Scientist: The target is the protein component of ribonuclease P from Spirochaeta thermophila: MKRSLTKKERLARPKDIQRLFLEGRKVRVKGAGLTFIENGRDYCRILFVVPRSIKSKVERNRLKRVARECVRLQKDLLPPGYDLALILFPGDYLYEARMEQFRSLLKAAELVGEMDRIS

The starting design is a helical minibinder: ELFSRVVKAAARLLDAGAKDEETFQFQLELIAYIVDEFFSPEERREFLEQLLRNVKNPQARERVRRFFRETFPEFEERFQ

Predicted complex (target, then binder):
């Protein structure tokens, strides 16, 4: 189970989130967005943002779960040392398309190198 | 102060994204997350007022006003 997300990998402190928003770099693909900044640690911390415009709690929870799984299953693609916020926008996207959205965001952010060359 | 810095950063993001609907919506949702998580209802009102003064694009200002009205119940009476 080497692809779990632990409590230390959760970005939760208000000042850390505000710093990410204020100073972070931002990239977008169709259906998803990523904000990121170097954090000075040897691991990543991640925030899952669910659009406020989604009123259904069931749908918000589902989208957050999908986002969490996309990162968890592809955690080895992330270089260490970043705070990140991932947002998935609603849409008729299959699970594999969501997985590709995350990979495309990493490419747009220039955070993917070694694994991309092996595939 | 931090509040003023967030207002100015948010306005800059919204003006930069005004030409592209998906980018603008992305930036609005990030701003809404900050507002929802960190501001009381009274602070949200002050934030919106300052944000609208700092967004330069008139169409962007109207979209921001509409978004906040639809997203936060305390803003439904904003058009008095």
């Amino acid at each position: 189970m080497k692809r779990s997300l632990t409590k230390k990998e959760r970005l939760a402190r208000p000042k850390d989130i505000q710093r990410l928003f204020l100073e972070g770099r931002k990239v977008r693909v169709k259906g998803a967005g990523l904000t990121f900044i170097e954090n000075g640690r040897d691991y990543c911390r991640i925030l899952f943002v669910v659009p406020r415009s989604i009123k259904s709690k069931v749908e918000r929870n589902r989208l957050k779960r999908v986002a969490r799984e996309c990162v968890r299953l592809q955690k080895d693609l992330l270089p260490p040392g970043y705070d990140l916020a991932l947002i998935l926008f609603p849409g008729d996207y299959l699970y594999e398309a969501r997985m590709e959205q995350f990979r495309s965001l990493l490419k747009a952010a220039e955070l993917v190198g070694e694994m991309d060359r092996i595939s | 102060e931090l509040f003023s810095r967030v207002v100015k950063a948010a306005a800059r993001l919204l003006d930069a994204g005004a030409k592209d609907e998906e980018t603008f919506q992305f930036q609005l949702e990030l701003i809404a997350y900050i507002v929802d998580e960190f501001f009381s209802p009274e602070e949200r009102r002050e934030f919106l007022e300052q944000l609208l003064r700092n967004v330069k694009n008139p169409q962007a200002r109207e979209r921001v006003r509409r978004f906040f009205r639809e997203t936060f119940p305390e803003f439904e009476e904003r058009f008095q």

Where does it sit?

Colleague: It lies across a target helix bearing Pro14, Ile17, Gln18, Phe21 and Leu22, strands bearing Lys26, Arg28, Leu47, Val49 and Ile87, and loops bearing Pro51 to Lys55 and Phe89. The binder's second helix makes most of the contacts, flanked by its first and fourth. All structures and binding changes here are computed rather than measured.

Scientist: Take Gln25Glu, in the second helix. The glutamine only grazes the target's Ser53 and Phe89.

Colleague: Computed binding is essentially unchanged, so the starting design remains the running best. The glutamate makes no lasting contact, and its charge probably has little to act on.

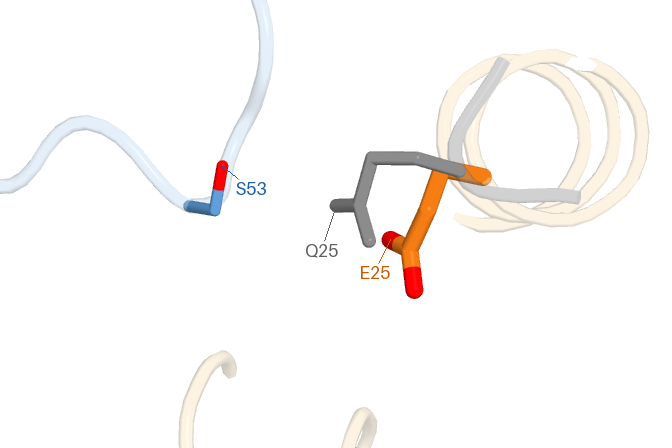
Gln25Glu near the target's Ser53, with the old side chain gray, the new one orange and target residues blue. Dashes in these pictures mark polar contacts in a single prediction; only those that persist from model to model count as bonds in the text.

Scientist: What about Ile34Thr, where the isoleucine rests against the target's Phe21?

Colleague: Predicted affinity holds about level, and the swap is set aside. Threonine just brushes the target's Gln18 and Phe21, and binder Leu13 loses target Lys26. The isoleucine's packing seems to contribute little.

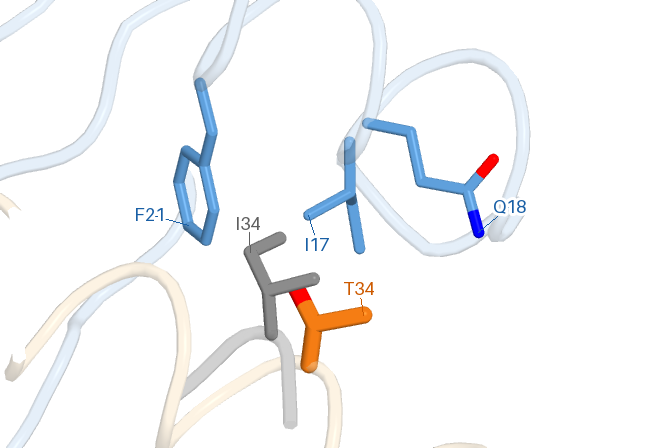
Ile34Thr with the target's Ile17, Gln18 and Phe21.

Scientist: Phe26, also in the second helix, lies against the target's Lys26, Gly33, Ile87 and Phe89. How does Phe26Glu fare?

Colleague: Computed binding goes down. Glutamate keeps only the Phe89 contact, and binder Thr23 loses its hydrogen bond to target Arg28. Despite the positive charges nearby, a carboxylate is probably a poor cover for this largely nonpolar patch.

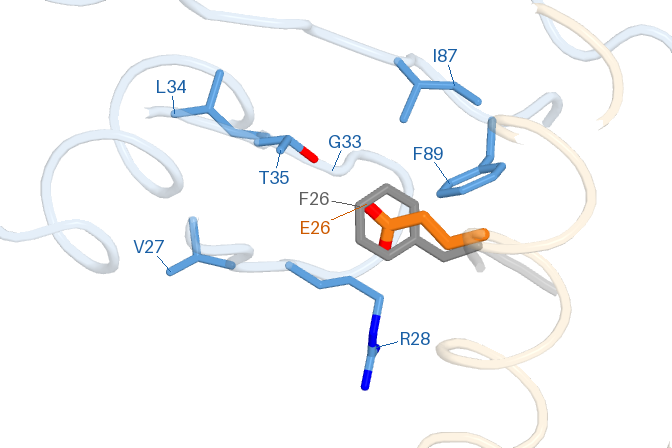
Phe26Glu among the target's Arg28, Gly33, Ile87 and Phe89.

Scientist: And Thr23Leu, which replaces the threonine making that hydrogen bond to Arg28?

Colleague: This variant is predicted to bind more tightly and becomes the running best. Leucine packs against the target's Lys26 and Arg28, whose long hydrocarbon stems can plausibly serve as a greasy surface. Neighbors shift too: binder Gln27 meets target Lys26, Leu30 reaches target Thr35, and Leu13 moves from target Lys26 to Leu22, while Glu29 loses a hydrogen bond to the target's Ser53 backbone.

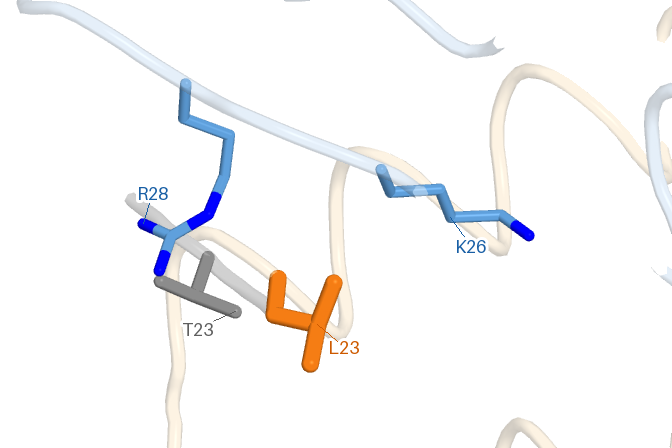
Thr23Leu beside the target's Lys26 and Arg28.

Scientist: With Leu23 in place, binder Phe26 also touches the target's Arg28 and Leu34. What does Phe26Arg do?

Colleague: Predicted affinity falls sharply. The binder has no reliable modelled position, so there are no new contacts to describe. Arginine likely suffers from putting a positive charge on a nonpolar patch bordered by the target's own lysine and arginine.

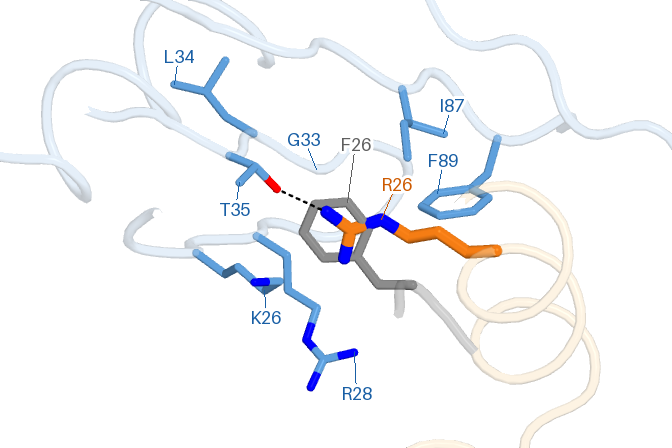
Phe26Arg with the target's Lys26, Arg28, Ile87 and Phe89.

Scientist: Further along that helix, Tyr33 contacts the target's Ile17, Phe21, Leu47 and Val49. What happens with Tyr33Leu?

Colleague: Computed binding drops a long way. Of those partners, leucine retains just Val49, and contacts elsewhere reshuffle. The tyrosine ring spans the target's helix and sheet, and leucine is probably too small to do that, hydrophobic though it is.

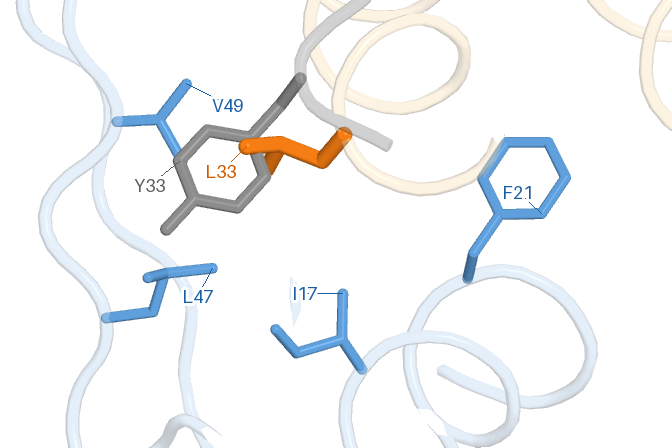
Tyr33Leu among the target's Ile17, Phe21, Leu47 and Val49.

Scientist: How about Leu23Met, where the leucine lies along the target's Lys26 and Arg28?

Colleague: There is no real change in predicted affinity, so leucine stays. Methionine touches the same partners, although binder Phe26 loses target Arg28 and Leu30 loses target Val49. Either nonpolar chain seems able to cover those stems.

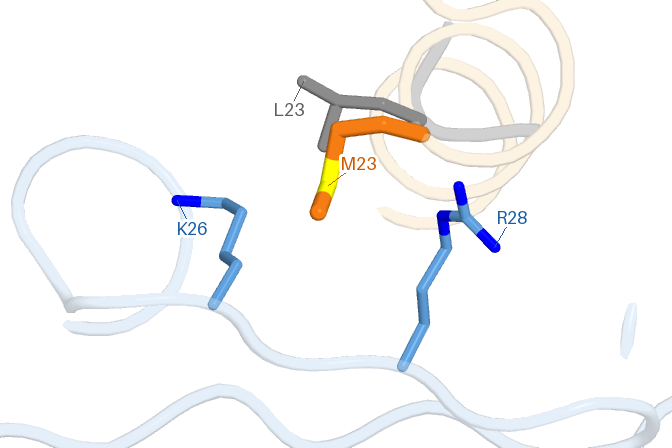
Leu23Met beside the target's Lys26 and Arg28.

Scientist: Consider Phe26Asn, replacing the ring that reaches from the target's Lys26 and Arg28 across to Ile87 and Phe89.

Colleague: The variant is predicted to bind far more weakly, and its placement on the target is too uncertain to read contacts from. Asparagine is neutral, which suggests that charge isn't the only problem here: a small polar side chain would leave the patch poorly covered.

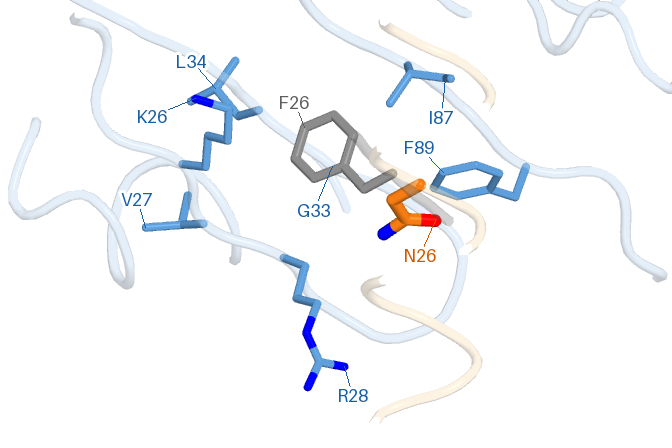
Phe26Asn with the target's Lys26, Arg28, Gly33, Ile87 and Phe89.

Scientist: One helical turn on, Leu30 nestles among the target's Phe21, Lys26, Thr35 and Val49. What comes of Leu30Lys?

Colleague: Predicted affinity falls. Lysine still touches Phe21 and hydrogen-bonds to its backbone, but gives up the other partners. That bond probably can't repay the lost packing and the cost of a charge in a sheltered spot.

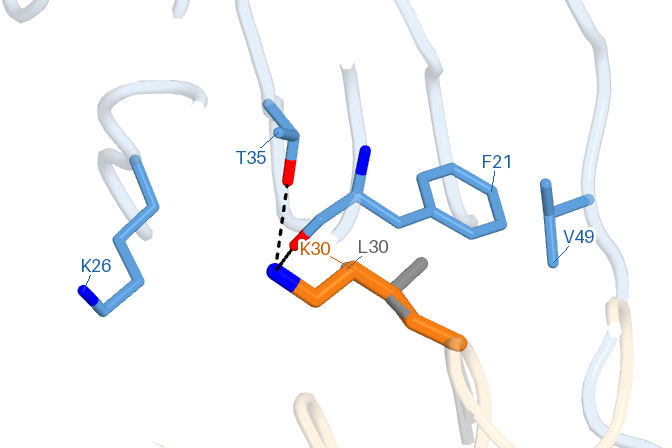
Leu30Lys among the target's Phe21, Lys26, Thr35 and Val49.

Scientist: At the end of the second helix, Phe38 sits on the target's Pro14 and Ile17. What about Phe38Ile?

Colleague: Computed binding goes down steeply. Isoleucine keeps both partners and adds target Gln18, so its own contacts don't explain the drop. Further away, binder Phe26, Gln27 and Leu30 lose the target's Leu34, Lys26 and Thr35 respectively, though Glu29 regains its bond to the Ser53 backbone. A branched chain replacing a flat ring may seat the helix differently.

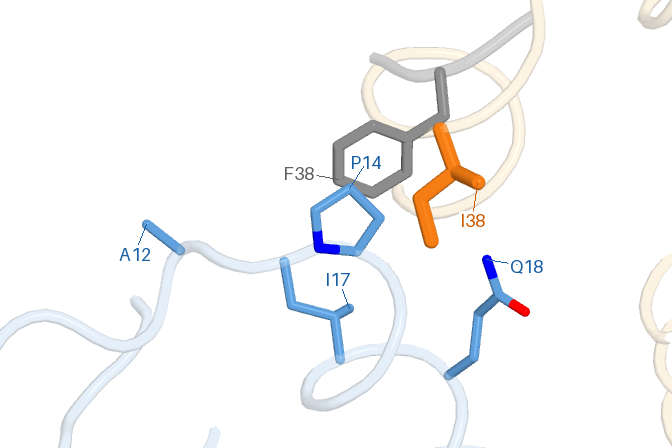
Phe38Ile with the target's Pro14, Ile17 and Gln18.

Scientist: Binder Glu29 packs against the target's Pro51 and Ile87, and hydrogen-bonds to Ser53 and the Arg52 backbone. How does Glu29Asn do?

Colleague: It is predicted to bind more weakly. Asparagine touches only Pro51 and makes neither hydrogen bond, while binder Phe26 loses target Phe89 and Leu30 loses target Val49. Being a carbon shorter, it probably can't reach the loop's backbone.

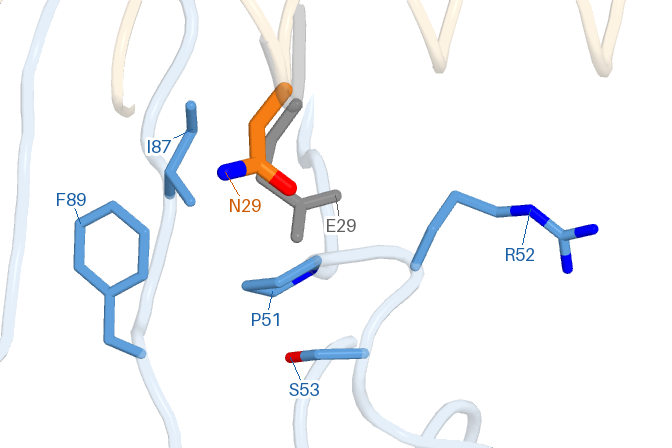
Glu29Asn near the target's Pro51, Arg52, Ser53 and Ile87.

Scientist: At the start of that helix, Glu22 forms a salt bridge with the target's Arg28. And with Glu22Asp?

Colleague: Computed binding hardly moves, and glutamate is retained. Aspartate only skims Arg28, so the bridge seems to be worth little, as is common for ion pairs exposed to water.

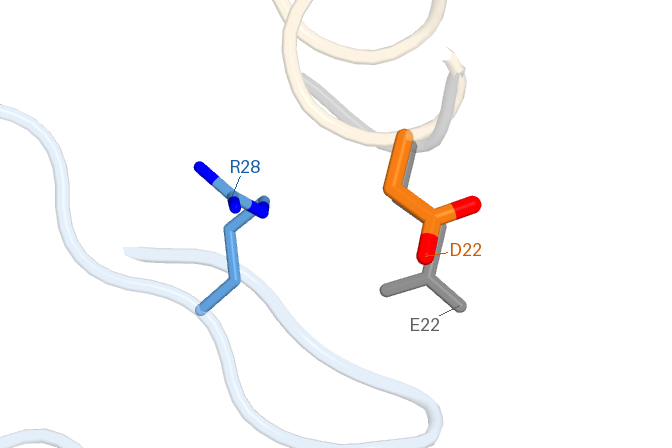
Glu22Asp beside the target's Arg28.

Scientist: In the fourth helix, Thr71 leans on the target's Arg52 and hydrogen-bonds to it through its own backbone. What does Thr71Asp give?

Colleague: Predicted affinity rises, making this the running best, with both Leu23 and Asp71. Aspartate forms a salt bridge with Arg52. Binder Phe67 and Phe68 now pack on that arginine, and Glu70 pairs with target Lys55. Some contacts go, including Glu29's hydrogen bond to target Ser53 and Asp36's packing on Arg52. The added negative charge likely helps settle this helix against the positive loop.

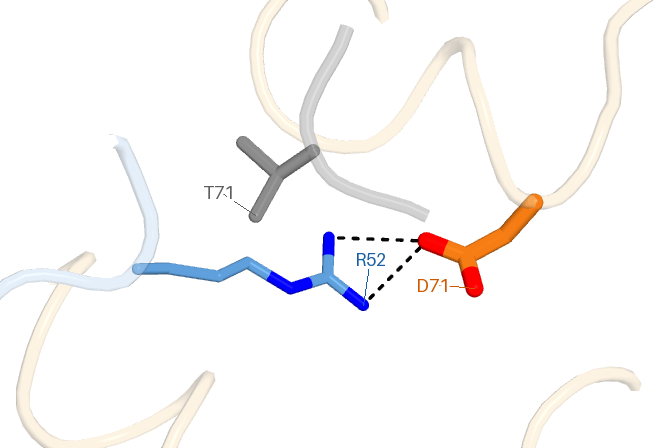
Thr71Asp with the target's Arg52, the old binder laid onto the new pose.

Scientist: What about Phe26Ile? The ring here touches the target's Lys26, Gly33, Leu34, Ile87 and Phe89.

Colleague: The variant is predicted to bind about as tightly, and phenylalanine stays. Isoleucine packs on the target's Arg28 and Phe89, while binder Leu23 lets go of Arg28. Set beside glutamate, arginine and asparagine, this suggests the position needs nonpolar bulk, though not necessarily a ring.

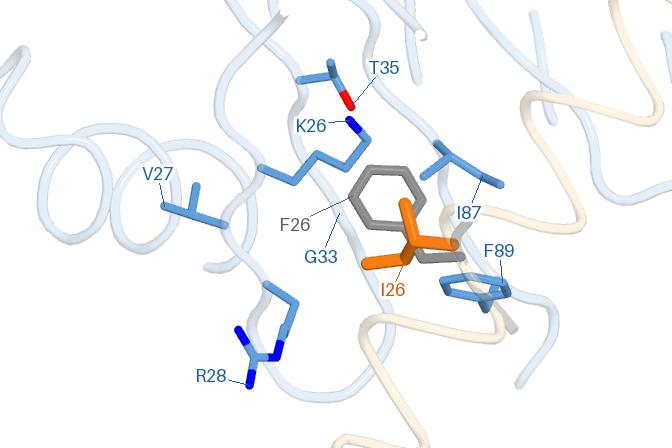
Phe26Ile among the target's Lys26, Arg28, Ile87 and Phe89.

Scientist: How does Phe38His fare, at the ring resting on the target's Pro14 and Ile17?

Colleague: Computed binding goes up, and His38 joins the running best. Histidine keeps both contacts and adds a hydrogen bond to target Gln18. Given the isoleucine result, a flat ring probably fits best here, and this one also has nitrogens to engage a polar neighbor.

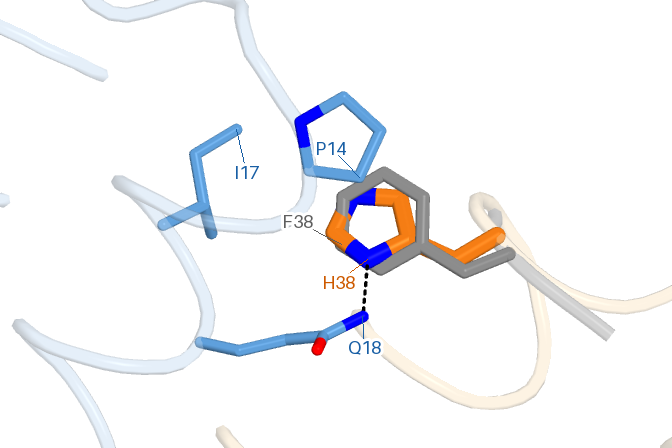
Phe38His with the target's Pro14, Ile17 and Gln18.

Scientist: Binder Leu30 now contacts the target's Phe21, Lys26 and Thr35. What happens with Leu30Phe?

Colleague: Predicted affinity goes down. The ring keeps Phe21 and Thr35 and reaches the target's Ile17 and Ala85, but leaves Lys26. Binder Tyr33 loses target Phe21, and the first helix rearranges: Ala9 and Leu13 come off target Leu22 as Leu2 and Arg5 make new contacts. The extra bulk seems to displace its neighbors' packing.

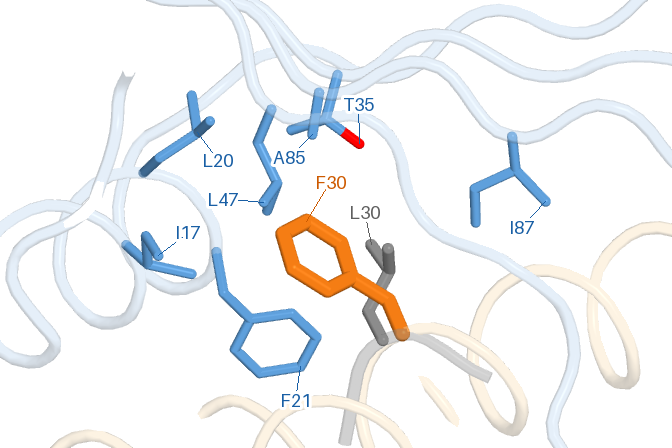
Leu30Phe among the target's Ile17, Phe21, Thr35 and Ala85.

Scientist: And Glu22Gly? At this stage the glutamate simply rests against the target's Arg28.

Colleague: Computed binding stays much the same, and the swap isn't adopted. Glycine scarcely touches Arg28. Together with the aspartate variant, that suggests this side chain adds little to the interface.

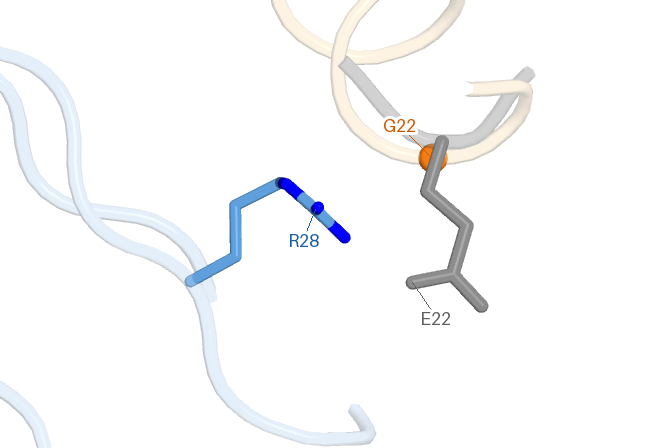
Glu22Gly beside the target's Arg28.

Scientist: What about Glu29Gln? The glutamate lies on the target's Pro51 and Ile87 and hydrogen-bonds to the Arg52 backbone.

Colleague: Predicted affinity is about level, so Glu29 remains. Glutamine preserves that packing and the hydrogen bond, though binder Phe26 loses target Phe89. Since the shorter asparagine fell behind, reach appears to matter more than charge.

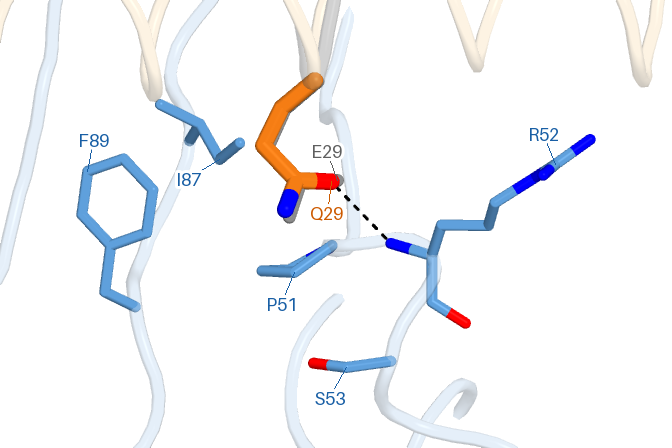
Glu29Gln near the target's Pro51, Arg52 and Ile87.

Scientist: Which design is best overall?

Colleague: The one carrying Thr23Leu+Phe38His+Thr71Asp. It is predicted to bind far more tightly than the starting design, and its interface is modelled with confidence. Its sequence is: ELFSRVVKAAARLLDAGAKDEELFQFQLELIAYIVDEHFSPEERREFLEQLLRNVKNPQARERVRRFFREDFPEFEERFQ

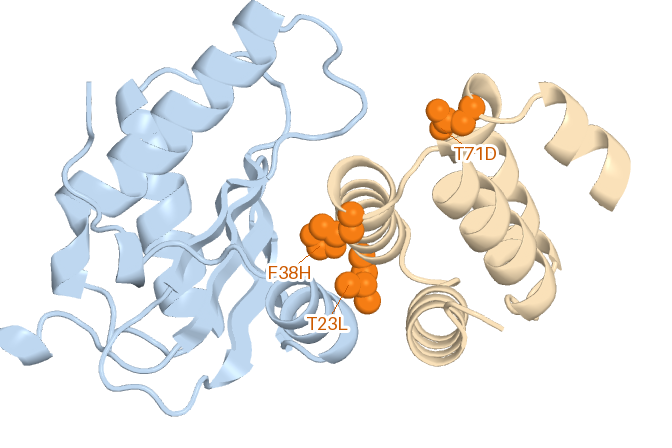
The final complex, with the target pale blue, the binder pale orange and the side chains that differ from the start as orange spheres.

Scientist: So what does this target want from a binder?

Colleague: The predictions favor a well-fitted hydrophobic stripe along the second helix. That means phenylalanine or isoleucine at binder position 26, near target Phe89; leucine at 30, against target Phe21; and tyrosine's large ring at 33, spanning target Ile17, Phe21, Leu47 and Val49. Leucine or methionine at 23 covers the stem of target Lys26.

Around that stripe, they favor polar groups that reach a partner: histidine at 38 for target Gln18, glutamate or glutamine at 29 for the target's Arg52 backbone, and aspartate at 71 for that arginine's charge. Binder positions 22, 25 and 34 tolerate the swaps tried. The predictions argue against polar or charged side chains at 26, lysine or a bulky ring at 30, shortening 29 or 33, and trading the ring at 38 for isoleucine.